Side-chain substitutions in a minibinder against a Providencia helix-turn-helix domain

The surface that the binder covered on its target, a helix-turn-helix domain from Providencia, was mostly helical. A phenylalanine and an isoleucine offered nonpolar contact there, among lysines, arginines, acidic side chains, a histidine and a glutamine.

Target sequence: MKNSLISDLAASKLKELRVSHGYKIHDMAIKLNKSDQQLFRYEKGVNKIDLDTIINYLEVLKIDINHFFSELYSEIKRIENQSERNECYVDDCSQVELSH

The starting design, a 94-residue minibinder: MPKFEVTARLTRELSEKEAEEAIEEAFEFIERELEGAEVERTVDGSLAEPISDPAEQDRKFKRLYRMHKDPKKFKGESVTLAYLDVNLTVRVIG

Here is the predicted structure of the unmutated complex.
């Protein structure tokens, strides 16, 4: 299972939703009872975002949790179908040090 | 588009590697807060006094947001706020 890919994509979508709703990082961090740094690192994918934080984030934004995860799942399936590298063959050269 | 100059100063001595990482992360943070603006990065090698009062920090962020919302009103003005071991001084330059 590639849970880290799911977490990273979720964090990226949460950032997009935060920005579109007009929330600055500092304001969102206060509402989540997190430091500015901690929230920023979640959104960057430096720290793997946990489920509780995702849920709280969505509750602050007043976004339907079911809708968010449905859209997330659809995006994951689209990426998997596009690459097909996840299962049958892998372009190993594309996994250079940039993945770190 | 508005332009900002952001100057980073450490608030304590760090190793060269730790300092580079702390400063880079602080710039990335503030550039995200100033999304939609052009940012020029500057590093000042002198140590700064830390900002430890949360109320002061919140007032600094509120000033930053006003400067970002209406930069012409604040041309040439600045605000200094903290990001962990880094003080970021944000000045309106355009």
């Amino acid at each position: 299972m590639k849970n880290s890919l799911i977490s990273d994509l979720a964090a990226s979508k949460l950032k997009e939703l935060r920005v579109s709703h007009g929330y600055k990082i500092h304001d969102m961090a206060i509402k989540l009872n997190k430091s500015d740094q901690q929230l920023f690192r979640y959104e960057k994918g430096v720290n793997k975002i946990d489920l509780d934080t995702i849920i709280n984030y969505l509750e602050v934004l007043k976004i339907d949790i079911n809708h968010f995860f449905s859209e997330l799942y659809s995006e994951i399936k689209r990426i998997e179908n596009q690459s097909e590298r996840n299962e049958c063959y892998v372009d190993d050269c594309s996994q250079v040090e940039l993945s770190h | 588009m508005p332009k900002f100059e952001v100057t980073a100063r450490l608030t304590r001595e760090l190793s060269e590697k730790e300092a580079e990482e702390a400063i880079e992360e602080a710039f990335e943070f503030i550039e995200r807060e100033l999304e939609g603006a052009e940012v020029e990065r500057t590093v000042d090698g002198s140590l700064a006094e830390p900002i430890s009062d949360p109320a002061e920090q919140d007032r600094k962020f509120k000033r930053l947001y006003r400067m970002h919302k209406d930069p012409k009103k604040f041309k040439g003005e600045s605000v200094t706020l903290a990001y962990l071991d880094v003080n970021l001084t944000v000045r309106v330059i355009g």

All structures and binding effects described here were predicted by a model, and experiments might show otherwise. Each variant was compared with its parent, the best design up to that point.

Variant 1 carried methionine in place of Asp58 and threonine in place of Phe61, both in the binder's second helix. Asp58 had hydrogen-bonded to target His26, and Phe61 had rested against the same residue. The variant was predicted to bind worse and was set aside. It could not be placed reliably on the target. Disturbing both contacts with His26 was a plausible cause, but neither substitution could be singled out.

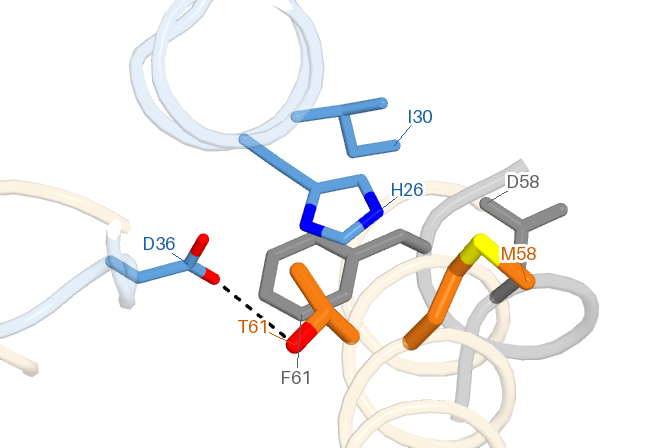
Methionine in place of Asp58 and threonine in place of Phe61, with old side chains gray, new ones orange, and target His26, Ile30 and Asp36 blue. Here and below, any dashes link polar atoms that lie close in one sampled model; some don't hold up in repeat predictions, and the text doesn't count them.

Variant 2 had only isoleucine in place of Phe61, the ring beside target His26. Predicted binding was about the same, and the parent stayed. Isoleucine still met His26, as did binder Lys62 now, while binder Arg32 reached target Val19 and binder Glu33 reached target Lys24. A branched hydrocarbon could apparently stand in for the ring.

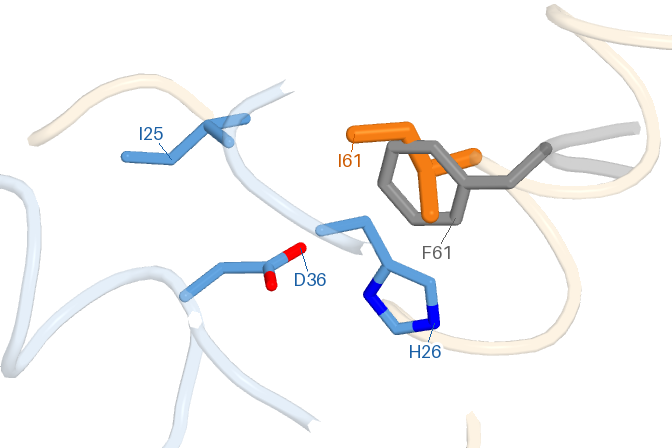
Isoleucine in place of Phe61, near target Ile25, His26 and Asp36.

Variant 3 altered the first helix, with phenylalanine in place of Glu25 and serine in place of Glu33. Glu25 had formed a salt bridge with target Arg41, and Glu33 had lain against target Ile25. This design was predicted to bind worse and was dropped. Its position on the target was uncertain. Phenylalanine could not have kept the salt bridge, though the comparison did not separate the two substitutions.

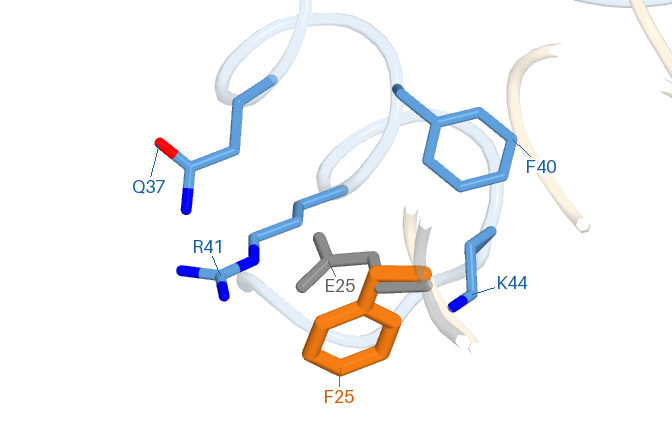
Phenylalanine in place of Glu25, overlaid on the parent's pose, with target Gln37, Phe40, Arg41 and Lys44.

Variant 4 put asparagine in place of Phe29, a first-helix residue that had packed against target Asp36 and Phe40. It was predicted to bind worse, so phenylalanine remained. No dependable bound arrangement emerged. A small polar amide probably could not replace the broad nonpolar contact with Phe40.

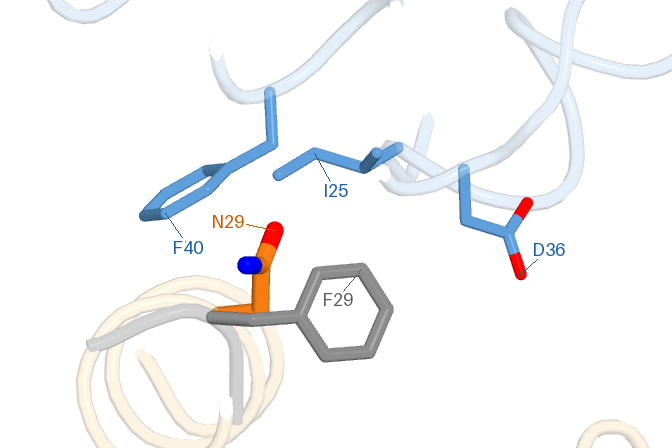
Asparagine in place of Phe29, overlaid on the parent's pose, with target Ile25, Asp36 and Phe40.

Variant 5 combined glutamine in place of Phe61 with serine in place of Tyr83, in the third strand. The two rings had touched target His26 and Gln37, respectively. The combination was predicted to bind worse and was not kept. Its contacts could not be assigned with confidence. Exchanging rings for smaller polar groups may have cost packing at either site or both.

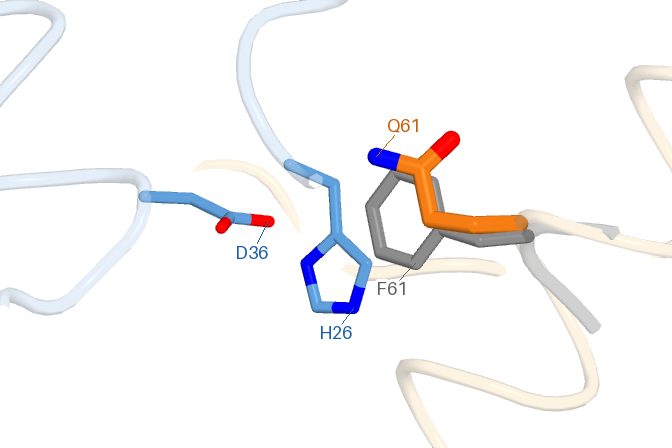
Glutamine in place of Phe61, beside target His26 and Asp36.

Variant 6 had tyrosine in place of Phe61, adding a hydroxyl to the ring that met target His26. There was little change in predicted binding, and the parent was retained. Tyrosine preserved that contact. Elsewhere, binder Glu33 gained contacts with target Lys24 and the His26 backbone, and binder Tyr65 with target Asp27. As with isoleucine, nonpolar bulk against His26 seemed sufficient.

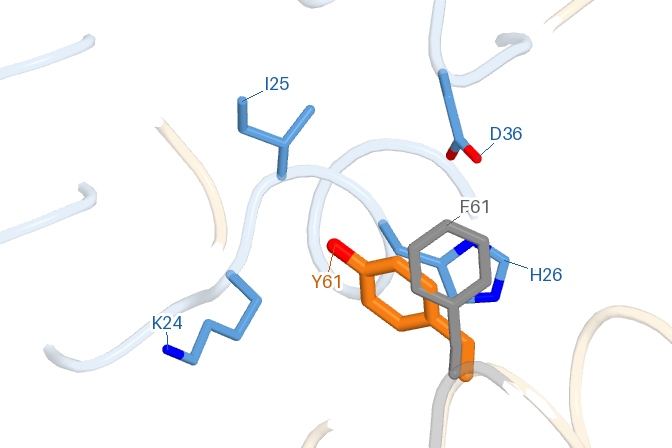
Tyrosine in place of Phe61, with target Lys24, Ile25, His26 and Asp36.

Variant 7 put histidine in place of Phe29, the neighbor of target Asp36 and Phe40. It was predicted to bind worse and was discarded. The model found no convincing placement for it. Together with the asparagine result, this suggested that the site favored a large hydrophobic side chain, which a smaller, polar ring could not imitate.

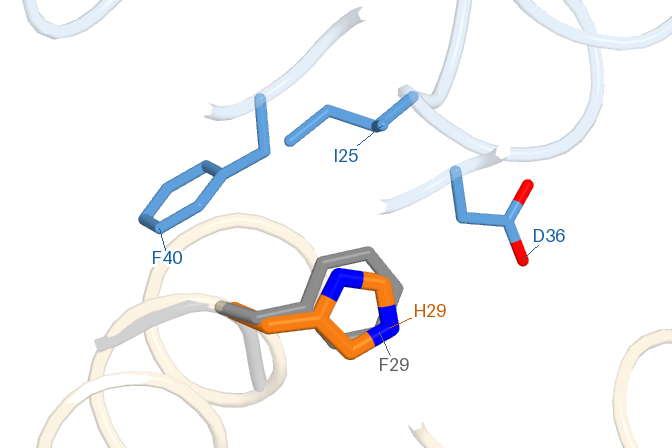
Histidine in place of Phe29, overlaid on the parent's pose, with target Ile25, Asp36 and Phe40.

Variant 8 carried lysine in place of Glu33 and glutamate in place of His68. Glu33 had touched target Ile25, while His68, in the second helix, had hydrogen-bonded to target Lys24. The prediction was for worse binding, and the parent stood. The bound geometry was unresolved. A positive charge near Lys24 might have been unfavorable, but losing the histidine could equally have mattered.

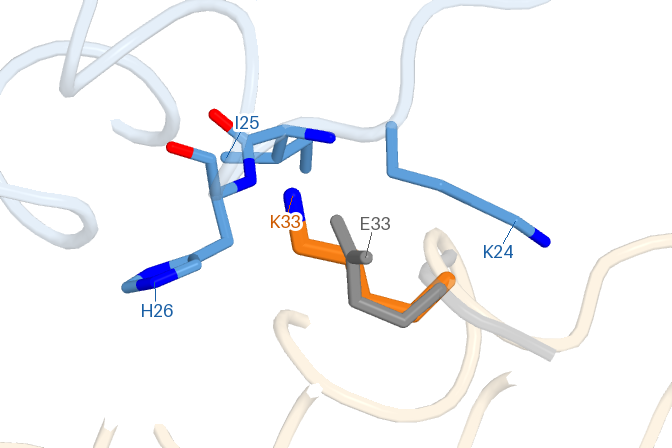
Lysine in place of Glu33, overlaid on the parent's pose, with target Lys24, Ile25 and His26.

Variant 9 had aspartate in place of Arg32, in the first helix. The arginine had lain against target Phe40 and Lys15, its positive charge close to the lysine's. The variant was predicted to bind far better and became the parent. Asp32 formed a salt bridge with Lys15 and still touched Phe40, so turning repulsion into attraction was the likely reason. Binder Glu33 also gained contacts with target Lys24 and the His26 backbone, although binder Asp58 now sat near the like-charged target Asp27.

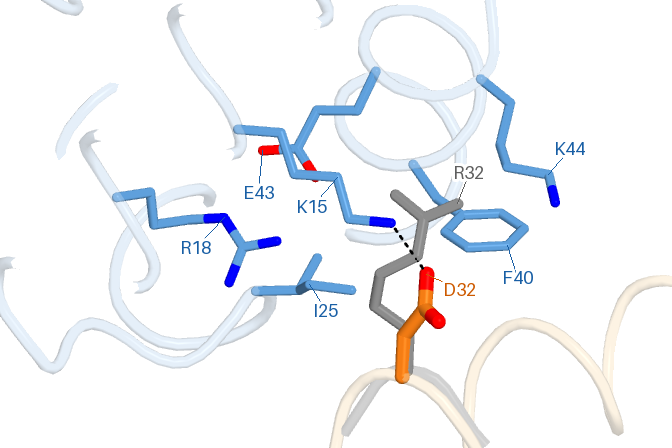
Aspartate in place of Arg32, among target Lys15, Arg18, Phe40, Glu43 and Lys44.

Variant 10 put isoleucine in place of Glu28, a first-helix residue that had touched target Phe40 and formed a salt bridge with target Lys44. It was predicted to bind about as well as the parent and was not adopted. Isoleucine kept the Phe40 contact without the salt bridge. Binder Glu25 and Asp32 lost touch with Phe40, while binder Phe61 and Tyr65 gained contacts with target Asp36 and His26, respectively. These changes may have offset one another.

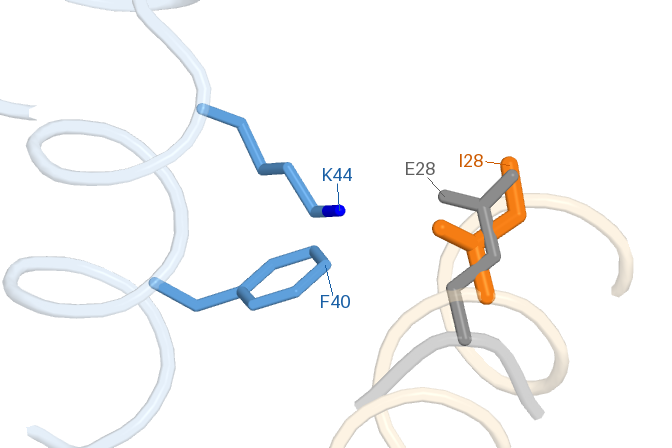
Isoleucine in place of Glu28, beside target Phe40 and Lys44.

Variant 11 had serine in place of Glu33. The glutamate had packed against target Lys24 and Ile25, hydrogen-bonding through its own backbone to Lys24 and also to the target backbone at Ile25 and His26. Predicted to bind better, this variant became the parent. Serine only grazed Ile25, but binder Tyr65 now met His26 and hydrogen-bonded to its backbone, and binder Phe61 reached target Asp36. Other contacts disappeared, including the bond from binder His68 to Lys24. The shorter side chain may have let the second helix settle against His26. The result also cast suspicion on Phe25 in variant 3, although the parent there was different.

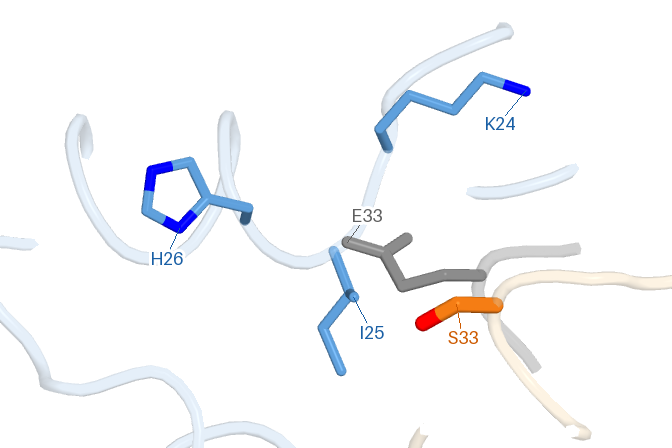
Serine in place of Glu33, beside target Lys24, Ile25 and His26.

Variant 12 put arginine in place of Glu28, which in this parent rested on target Phe40. It was predicted to bind far worse, and glutamate stayed. Arginine made scant contact with Phe40. Since uncharged isoleucine had been tolerated, losing the acid seemed an insufficient explanation. Poorer packing and a positive charge near target Lys44 were likelier causes.

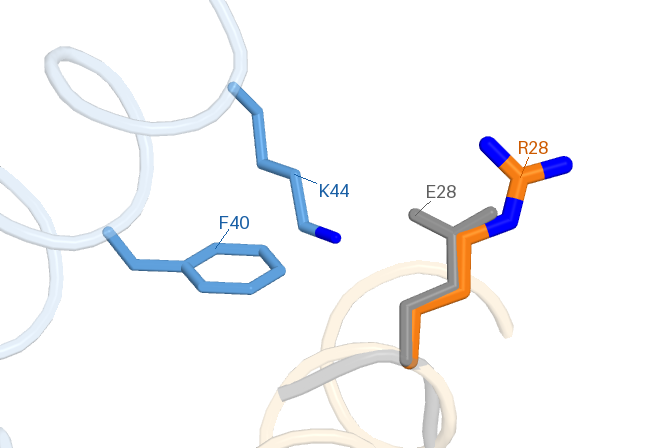
Arginine in place of Glu28, beside target Phe40 and Lys44.

Variant 13 had alanine in place of Tyr83, whose ring now lay against target Gln37 and Phe40. Far worse binding was predicted, and the substitution was dropped. Alanine just brushed Gln37 and no longer reached Phe40. A methyl group was probably too small to cover this part of the target helix.

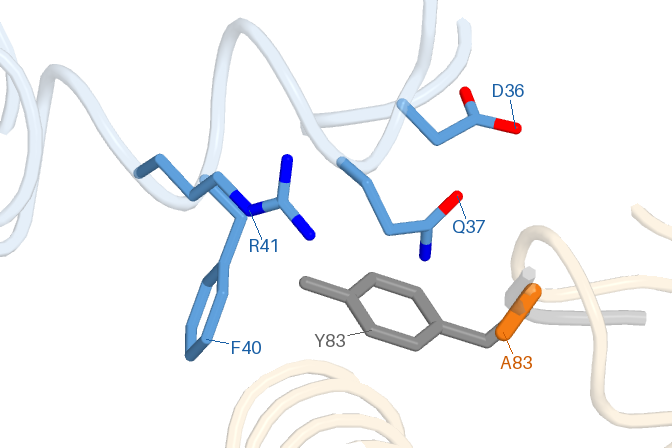
Alanine in place of Tyr83, with target Asp36, Gln37, Phe40 and Arg41.

Variant 14 carried arginine in place of Gln57, a second-helix residue in only marginal contact with target His26 and Asp36. The design was predicted to bind far worse and was set aside. Arginine formed a salt bridge with Asp36, so the contacts did not explain the loss.

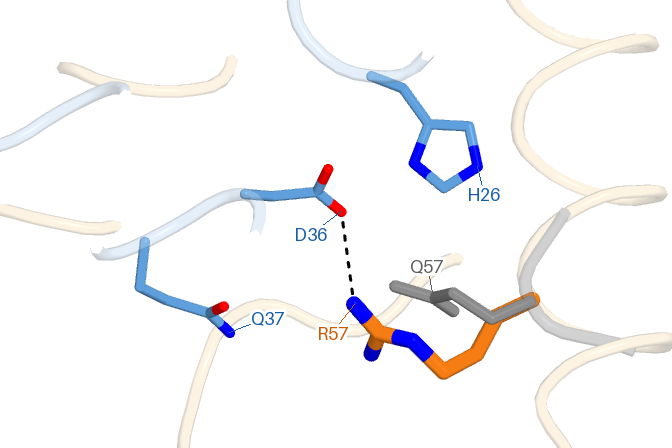
Arginine in place of Gln57, near target His26, Asp36 and Gln37.

Variant 15 put phenylalanine in place of Tyr83, removing the hydroxyl from the ring that touched target Gln37 and Phe40. Predicted binding was essentially unchanged, and the parent remained. The new ring lay against target Asp36 and Gln37. Set beside the alanine result, this implied that the ring mattered and the hydroxyl was dispensable.

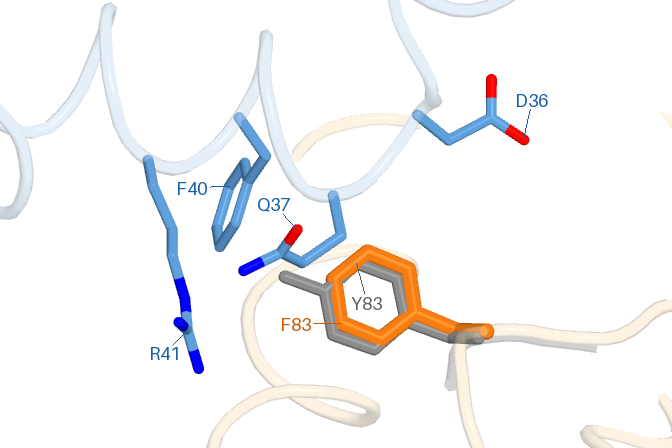
Phenylalanine in place of Tyr83, with target Asp36, Gln37, Phe40 and Arg41.

Variant 16 combined phenylalanine in place of Tyr83 with valine in place of Leu84, in the adjoining loop. Both old residues had touched target Gln37, and the tyrosine also Phe40. The variant was predicted to bind better, and both substitutions were kept. Phe83 met target Asp36 and Gln37, Val84 stayed against Gln37, and binder Glu25 gained a hydrogen bond to that glutamine. Because Phe83 alone had made little difference, the gain pointed to valine, by itself or together with Phe83. Its shorter side chain perhaps left room for Gln37 to meet Glu25.

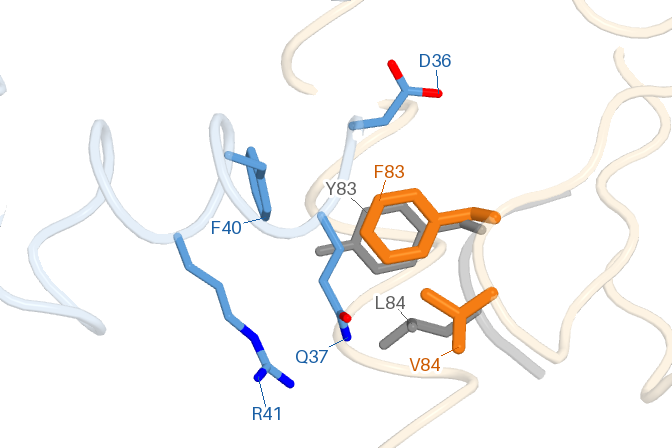
Phenylalanine in place of Tyr83 and valine in place of Leu84, with target Asp36, Gln37, Phe40 and Arg41.

Variant 16 was the best of the series and was predicted to bind far better than the starting design, with a confidently modelled interface. It differed from the start in carrying Asp32, Ser33, Phe83 and Val84.

Its sequence: MPKFEVTARLTRELSEKEAEEAIEEAFEFIEDSLEGAEVERTVDGSLAEPISDPAEQDRKFKRLYRMHKDPKKFKGESVTLAFVDVNLTVRVIG

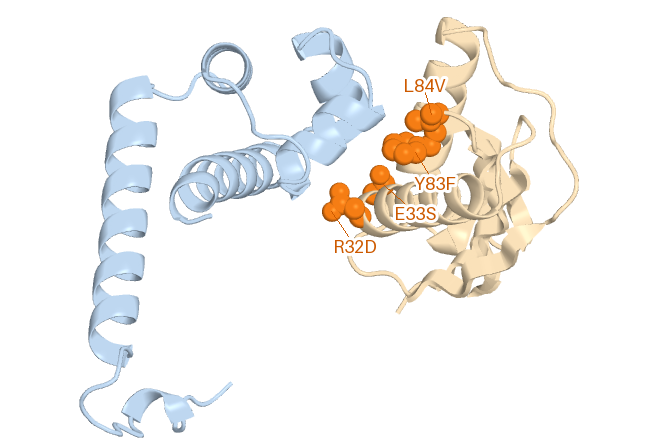
The whole final complex, with the target pale blue, the binder pale orange and the side chains that differ from the start as orange spheres.

The predictions favored a binder with nonpolar packing on target Phe40 and acids facing the basic residues around it. On the binder's first helix, that meant a large hydrophobic ring at position 29, with Glu25, Glu28 and Asp32 paired with target Arg41, Lys44 and Lys15, respectively, although isoleucine also served at 28. Around target His26, they favored a small serine at binder position 33 and an aromatic or branched nonpolar side chain at 61, while binder Asp58 and Tyr65 supplied hydrogen bonds. Against target Gln37, they favored an aromatic ring at binder position 83 with valine beside it. They disfavored arginine at binder positions 28 and 32, near target lysines, as well as smaller polar residues at 29, loss of the ring at 83, and arginine at 57 despite its salt bridge.